# Side-chain replacements in a minibinder against a DUF1877 protein

This site on a bacterial DUF1877 domain-containing protein mixes acidic side chains, nonpolar patches and exposed loop backbone. The chemical problem is to cover the nonpolar surface without leaving polar groups stranded from water or a partner.

Target sequence: MITDVFSAEPGQLPGYREAGFPDPTGFGFPTIRARGLDPAALAILDALLSQAAPAEALESAATSPTDAPDLYRAPVITMVSARTVQLLPAVDQNQLTVLADDWAEYDELGGKSPIALRAFLDQAQELFRSAAANDRIVCVWNCL

Starting binder, 67 residues: MSPFEEAFRHVYPLVSILSAASGKEIPKDVVRREFERALENGYGEVLESRDLEKKLRIAVEIVRKYR

Predicted complex (target, then binder):
Amino acid sequence: MITDVFSAEPGQLPGYREAGFPDPTGFGFPTIRARGLDPAALAILDALLSQAAPAEALESAATSPTDAPDLYRAPVITMVSARTVQLLPAVDQNQLTVLADDWAEYDELGGKSPIALRAFLDQAQELFRSAAANDRIVCVWNCL
Amino acid sequence: MSPFEEAFRHVYPLVSILSAASGKEIPKDVVRREFERALENGYGEVLESRDLEKKLRIAVEIVRKYR
Repeated sequence: MITDVFSAEPGQLPGYREAGFPDPTGFGFPTIRARGLDPAALAILDALLSQAAPAEALESAATSPTDAPDLYRAPVITMVSARTVQLLPAVDQNQLTVLADDWAEYDELGGKSPIALRAFLDQAQELFRSAAANDRIVCVWNCL
Repeated sequence: MSPFEEAFRHVYPLVSILSAASGKEIPKDVVRREFERALENGYGEVLESRDLEKKLRIAVEIVRKYR
């Protein structure tokens, strides 16, 4: 499963929807290309960063800035919580390794290696820091 | 825990997140029934697999079909 994590200004979302939610990289959004990070995986990350119970995070669910209610072959788009976007850039390098190790233990991560998750977190720190500084939202694009 | 309950434990949060994102509120027992139906209609292999893509696809179909 292809996963792209991208940032956008909220005002860009109507045009992106009209274009049919293409691959965010091709639409000109700053993008991280990853694999297998579905909405539940990101909810667990938020819980770990905020020291909340992951079960509660999974049940209280994040919102989406846009959806794809016509889900025929359309990608699934959800939003990374503003809390996650604010907290992740502040995590130091040693703690980022611990975070990746802890995150990898959840079944919702489908057995992804901590090394692969750490590599994602390194890129995500920069993307999220830039998004927060420029009043952009961060979204997740899952292509089935 | 049964294979069904284990798989449902992973599918239900995806439905919950996607339904909230779509402005819908789907009762948990409705989600359970629709998941059972999906297993009968060709998704039964998800009980034996860590296939994240199939679980997300099932969740998407449940949310899409609910009014």

The binder meets the target mainly through its helices 1 and 4. Each round makes one replacement in the incumbent, the best design so far. All structures and outcomes are computed predictions, not measurements.

## Round 1

Isoleucine 17 to tryptophan is predicted to reduce affinity compared with the incumbent. In binder helix 1, Ile17 rests against target Pro39. With tryptophan, no reliable binding arrangement emerges, perhaps because the indole is too large. Ile17 stays.

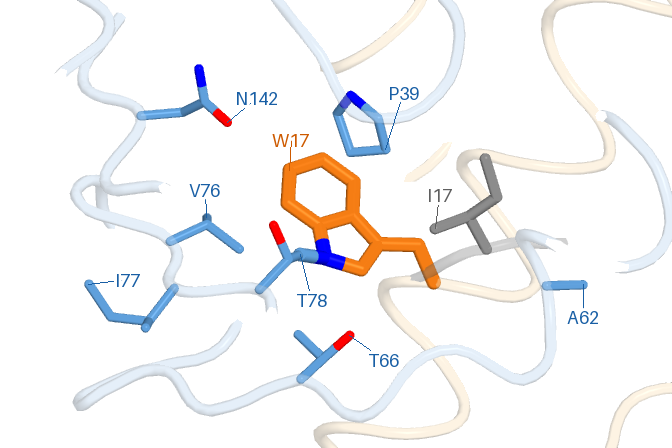
Isoleucine 17 (gray) to tryptophan (orange), with target residues in blue, including Pro39, Val76 and Thr78. In every panel, a dashed line is a polar contact in that particular model; some don't hold up in repeat predictions, and the text doesn't count them.

## Round 2

Serine 16 to phenylalanine on binder helix 1: predicted binding is down against the incumbent. Ser16 only grazes target Glu59 and Ala61. The variant's placement is uncertain, so crowding by the ring is only a possible cause. Ser16 stays.

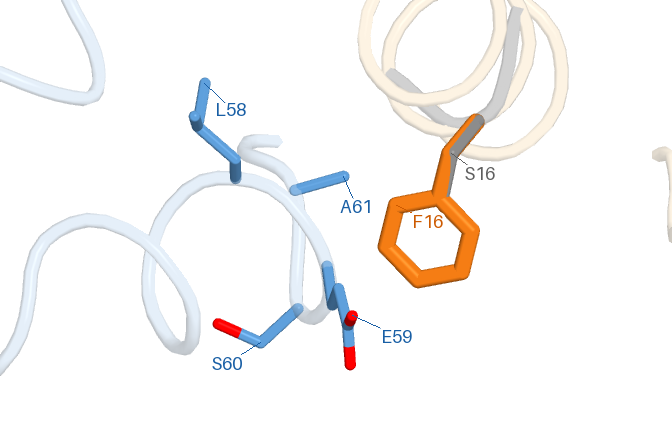
Serine 16 to phenylalanine, overlaid on the earlier pose near target Glu59 and Ala61.

## Round 3

Alanine 20 to valine yields a binder expected to grip less firmly than the incumbent. In helix 1, Ala20 brushes target Ala61 and Ala62. The variant has no dependable pose; valine's branching may suit neither the space nor the helix. Ala20 stays.

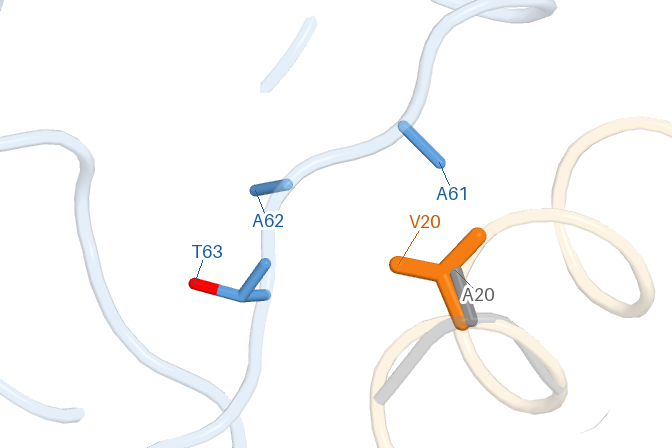
Alanine 20 to valine, overlaid on the earlier pose near target Ala61, Ala62 and Thr63.

## Round 4

Leucine 14 to tyrosine may render the binder less potent than the incumbent, by prediction. Leu14, in helix 1, lies against target Asp38 and Ala40. The variant cannot be placed reliably, possibly because the ring overfills that space. Leu14 stays.

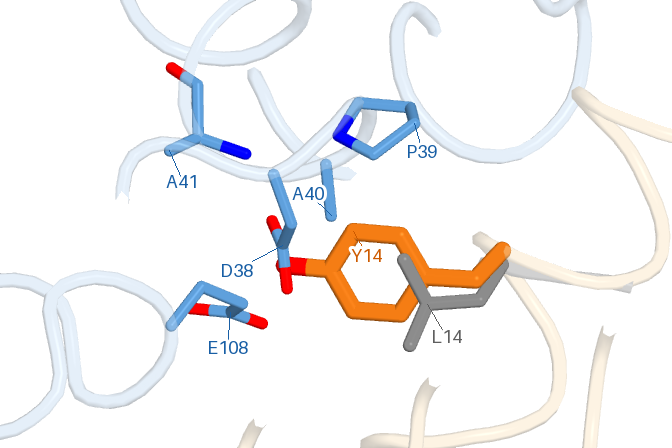
Leucine 14 to tyrosine, overlaid on the earlier pose near target Asp38, Pro39 and Ala40.

## Round 5

Consider leucine 52 to threonine. It greatly helps predicted binding and gives a new incumbent. In binder helix 4, Leu52 presses against target Gly110, whereas threonine only skims target Met1, Gly36, Asp38, Asp107, Glu108 and Gly110.

Binder His10 trades contact with target Asp107 for a hydrogen bond to Asp38, and binder Glu53 shifts from target Leu144 to Met1. A smaller, polar residue plausibly suits this acidic neighborhood and lets the surrounding side chains settle.

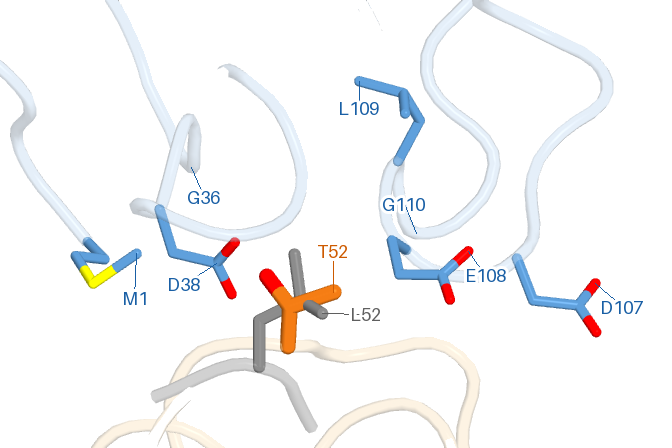
Leucine 52 to threonine, among target Met1, Asp38, Glu108 and Gly110.

## Round 6

Glutamate 6 to lysine is predicted to enhance affinity over the incumbent. In binder helix 1, Glu6 holds a negative charge near target Asp107. Lysine makes only slight contact there, while binder Arg9 gains a salt bridge to target Glu108. Relief of repulsion probably contributes. Lys6 carries forward.

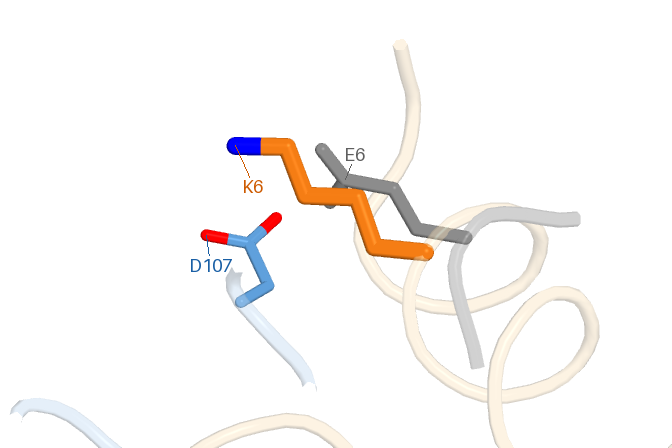
Glutamate 6 to lysine, beside target Asp107.

## Round 7

Serine 22 to asparagine on binder helix 1: computed binding is level with the incumbent. Both side chains merely brush target Pro69 and Leu71, so the amide appears to add little. Ser22 stays.

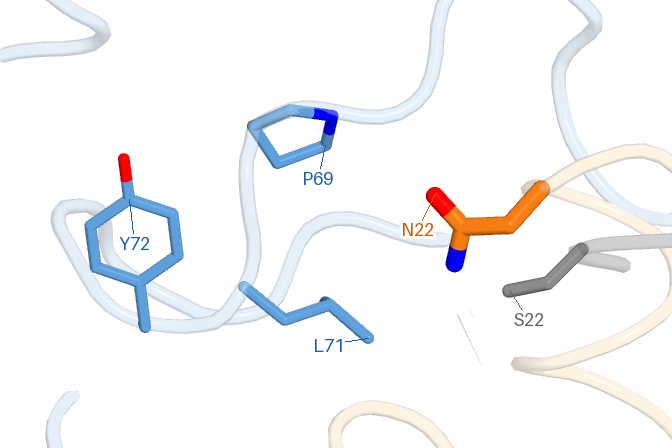
Serine 22 to asparagine, near target Pro69, Leu71 and Tyr72.

## Round 8

Alanine 21 to phenylalanine yields a binder modelled to grip about as firmly as the incumbent. Ala21, in helix 1, grazes target Ala62, Ser64 and Pro69. The ring reaches target Leu71 and Thr78, and binder Lys6 gains a salt bridge to target Asp107. These added contacts leave the flat result unexplained. Ala21 stays.

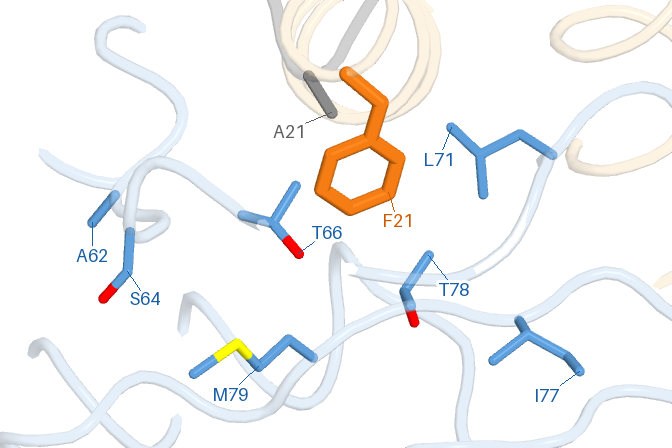
Alanine 21 to phenylalanine, near target Ala62, Leu71 and Thr78.

## Round 9

Arginine 50 to tyrosine may lower predicted binding potency relative to the incumbent. In a binder loop, Arg50 leans on target Gly110. Tyrosine instead hydrogen-bonds to target Asp38 and lies against Asp107 and Glu108.

Binder His10 switches its hydrogen bond from target Asp38 to Asp107, which also pairs with binder Lys6. Binder Arg9 loses its salt bridges to target Asp107 and Glu108, a cost that may outweigh the gains. Arg50 stays.

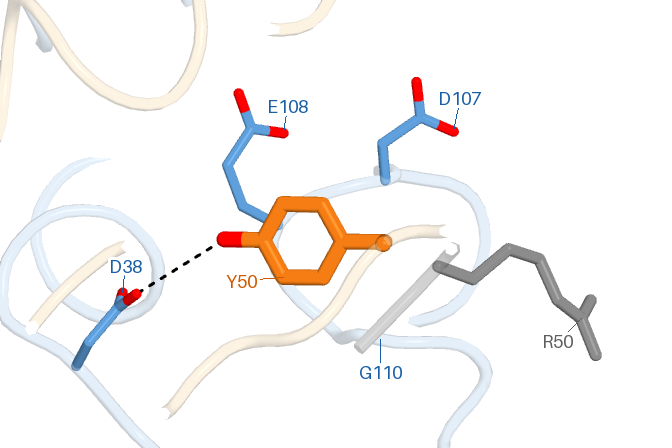
Arginine 50 to tyrosine, with the old binder overlaid on the new pose near target Asp38, Asp107, Glu108 and Gly110.

## Round 10

Take leucine 14 to valine. It severely hurts predicted binding relative to the incumbent. Binder Leu14 now covers target Asp38, Pro39 and Ala40, and the variant finds no trustworthy pose. Since larger tyrosine also loses, this helix 1 position seems to need leucine's size and shape. Leu14 stays.

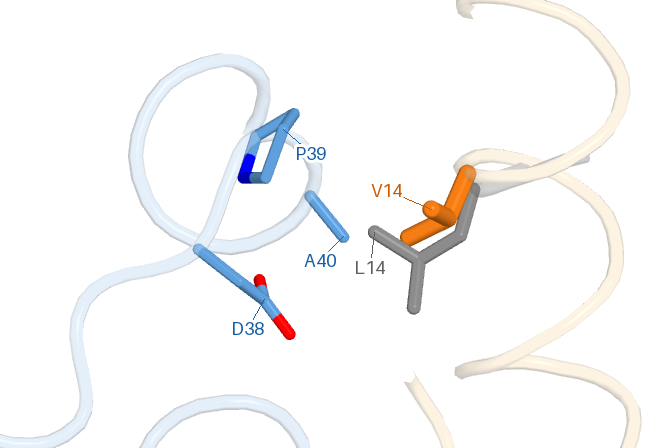
Leucine 14 to valine, overlaid on the earlier pose near target Asp38, Pro39 and Ala40.

## Round 11

Glycine 23 to asparagine is predicted to roughly preserve the incumbent's affinity. Neither residue makes lasting target contact from this binder loop. Binder Lys6 gains a salt bridge to target Asp107, without evident benefit. Gly23 stays.

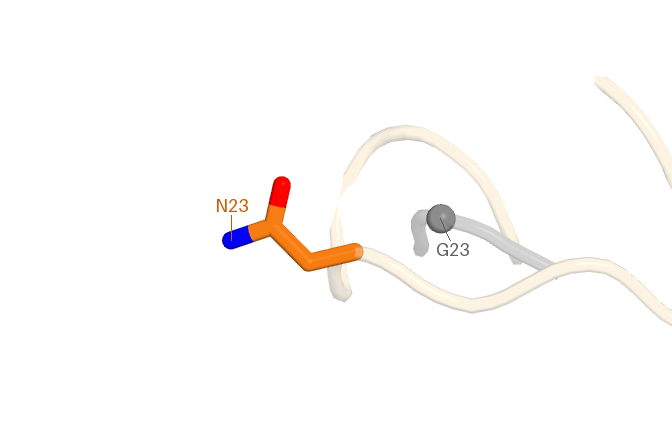
Glycine 23 to asparagine, with no target residue close enough to draw.

## Round 12

Alanine 21 to arginine on binder helix 1: predicted binding is flat against the incumbent. Alanine's light contacts give way to packing against target Leu71 and a hydrogen bond to the target's Ile77 backbone. As with phenylalanine, the cost of ordering a large side chain may offset the contacts. Ala21 stays.

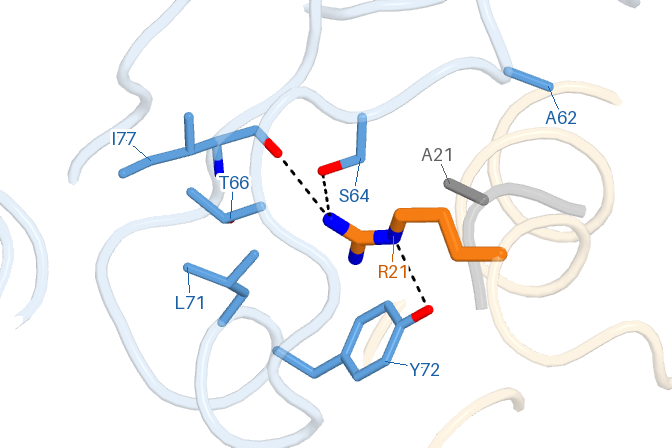
Alanine 21 to arginine, near target Ala62, Leu71 and Ile77.

## Round 13

Leucine 56 to isoleucine yields a binder expected to grip far less firmly than the incumbent. In helix 4, Leu56 nestles among target Met1, Asn142 and Leu144. Isoleucine loses the Asn142 contact. These side chains are isomers, which suggests that the position of the branch matters. Leu56 stays.

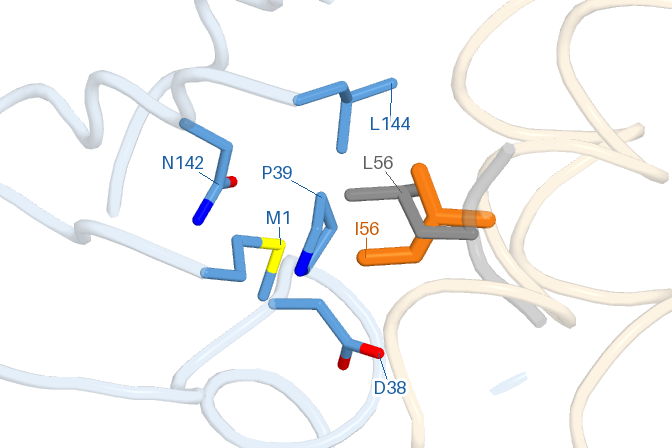
Leucine 56 to isoleucine, among target Met1, Asn142 and Leu144.

## Round 14

Lysine 24 to arginine may leave the binder about as potent as the incumbent, by prediction. This loop position keeps its positive charge and has no persistent target contact either way. Lys24 stays.

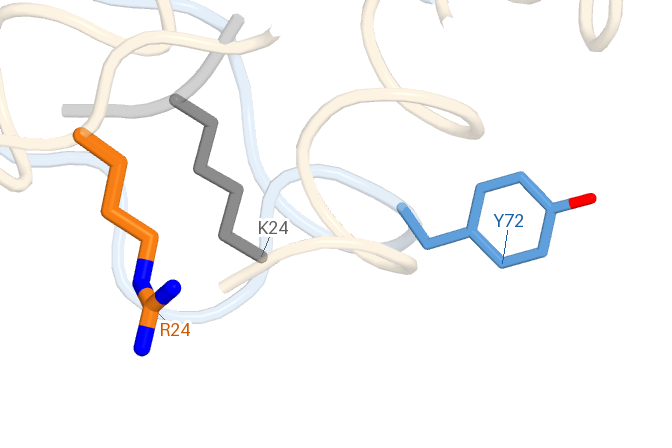
Lysine 24 to arginine, with target Tyr72.

## Round 15

Consider proline 13 to leucine. It helps predicted binding relative to the incumbent. In binder helix 1, Pro13 meets target Leu58, and leucine extends that contact to target Ala40 and Ile44. Binder Lys6 also settles against target Asp107 in a salt bridge. Fuller coverage of the nonpolar patch probably helps, as may restoring a backbone NH to the helix. Leu13 carries forward.

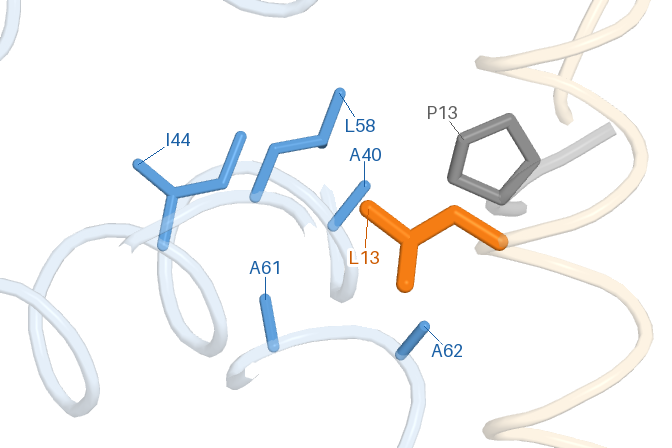
Proline 13 to leucine, near target Ala40, Ile44 and Leu58.

## Round 16

Leucine 56 to isoleucine, now made in the Leu13 incumbent, is predicted to reduce affinity. Binder Leu56 contacts target Met1, Pro39, Asn142 and Leu144. Isoleucine gives up Pro39 and Asn142 for target Asp38, and binder Glu53 loses target Met1. The repeated loss of Asn142 again suggests a shape mismatch. Leu56 stays.

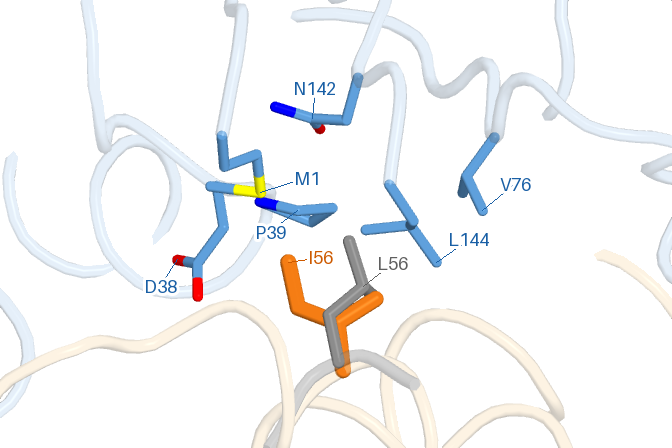
Leucine 56 to isoleucine, among target Met1, Asp38, Pro39, Asn142 and Leu144.

## Round 17

Arginine 64 to leucine on binder helix 4: computed binding is about level with the incumbent. Arginine lies against target Tyr72 and leucine against target Leu71, apparently an even trade. Arg64 stays.

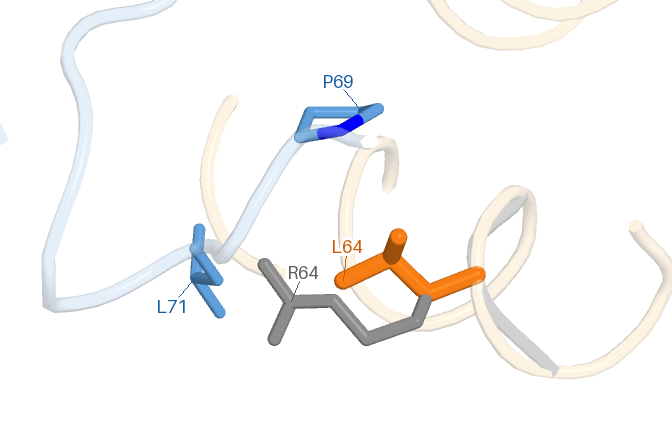
Arginine 64 to leucine, with the old binder overlaid on the new pose near target Pro69 and Leu71.

## Round 18

Threonine 52 to asparagine yields a binder predicted to grip about as firmly as the incumbent. Threonine's glancing contacts from helix 4 give way to a hydrogen bond with the backbone of target Glu108, while binder Arg50 loses contact with target Gly111. Either small polar residue seems acceptable. Thr52 stays.

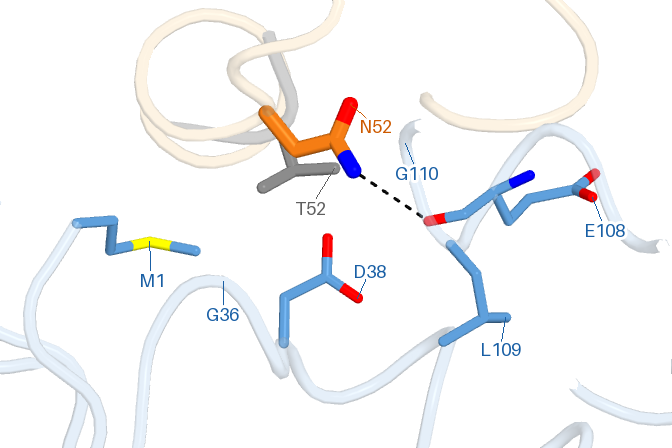
Threonine 52 to asparagine, near target Asp38, Glu108 and Gly110.

## What this target wants

The best design combines leucine 52 to threonine, glutamate 6 to lysine and proline 13 to leucine. Its predicted binding is far better than the start's, and its interface is modelled with confidence.

Final binder: MSPFEKAFRHVYLLVSILSAASGKEIPKDVVRREFERALENGYGEVLESRDTEKKLRIAVEIVRKYR

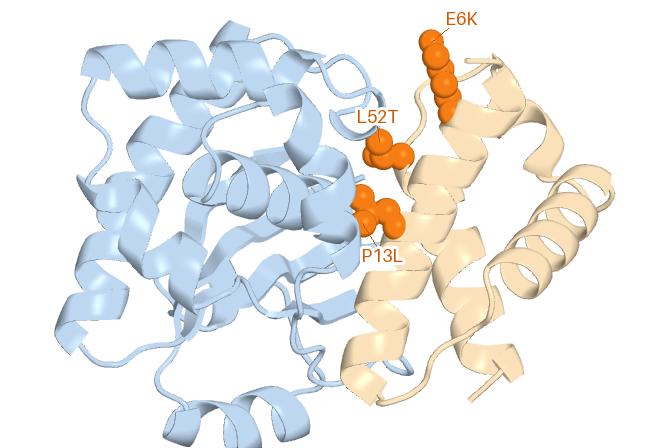
The final complex, with the target pale blue, the binder pale orange and side chains that differ from the start as orange spheres.

The predictions favor closely fitted aliphatic side chains on the binder: Leu13 over target Ala40, Ile44 and Leu58; Leu14 and Ile17 around target Pro39; and Leu56 among target Met1, Pro39, Asn142 and Leu144.

Toward the acidic patch, they favor positive and polar partners. Binder Lys6 pairs with target Asp107, binder Arg9 with target Asp107 and Glu108, and binder His10 with target Asp38. Nearby, binder position 52 does best small and polar, and position 50 prefers arginine to tyrosine.

On the binder, the predictions disfavor negative charge at 6, the aromatic residues tried at 14, 16 and 17, and beta-branched replacements at 14, 20 and 56. Replacements tried at 21 through 24 and at 64 change little, even where they add contacts.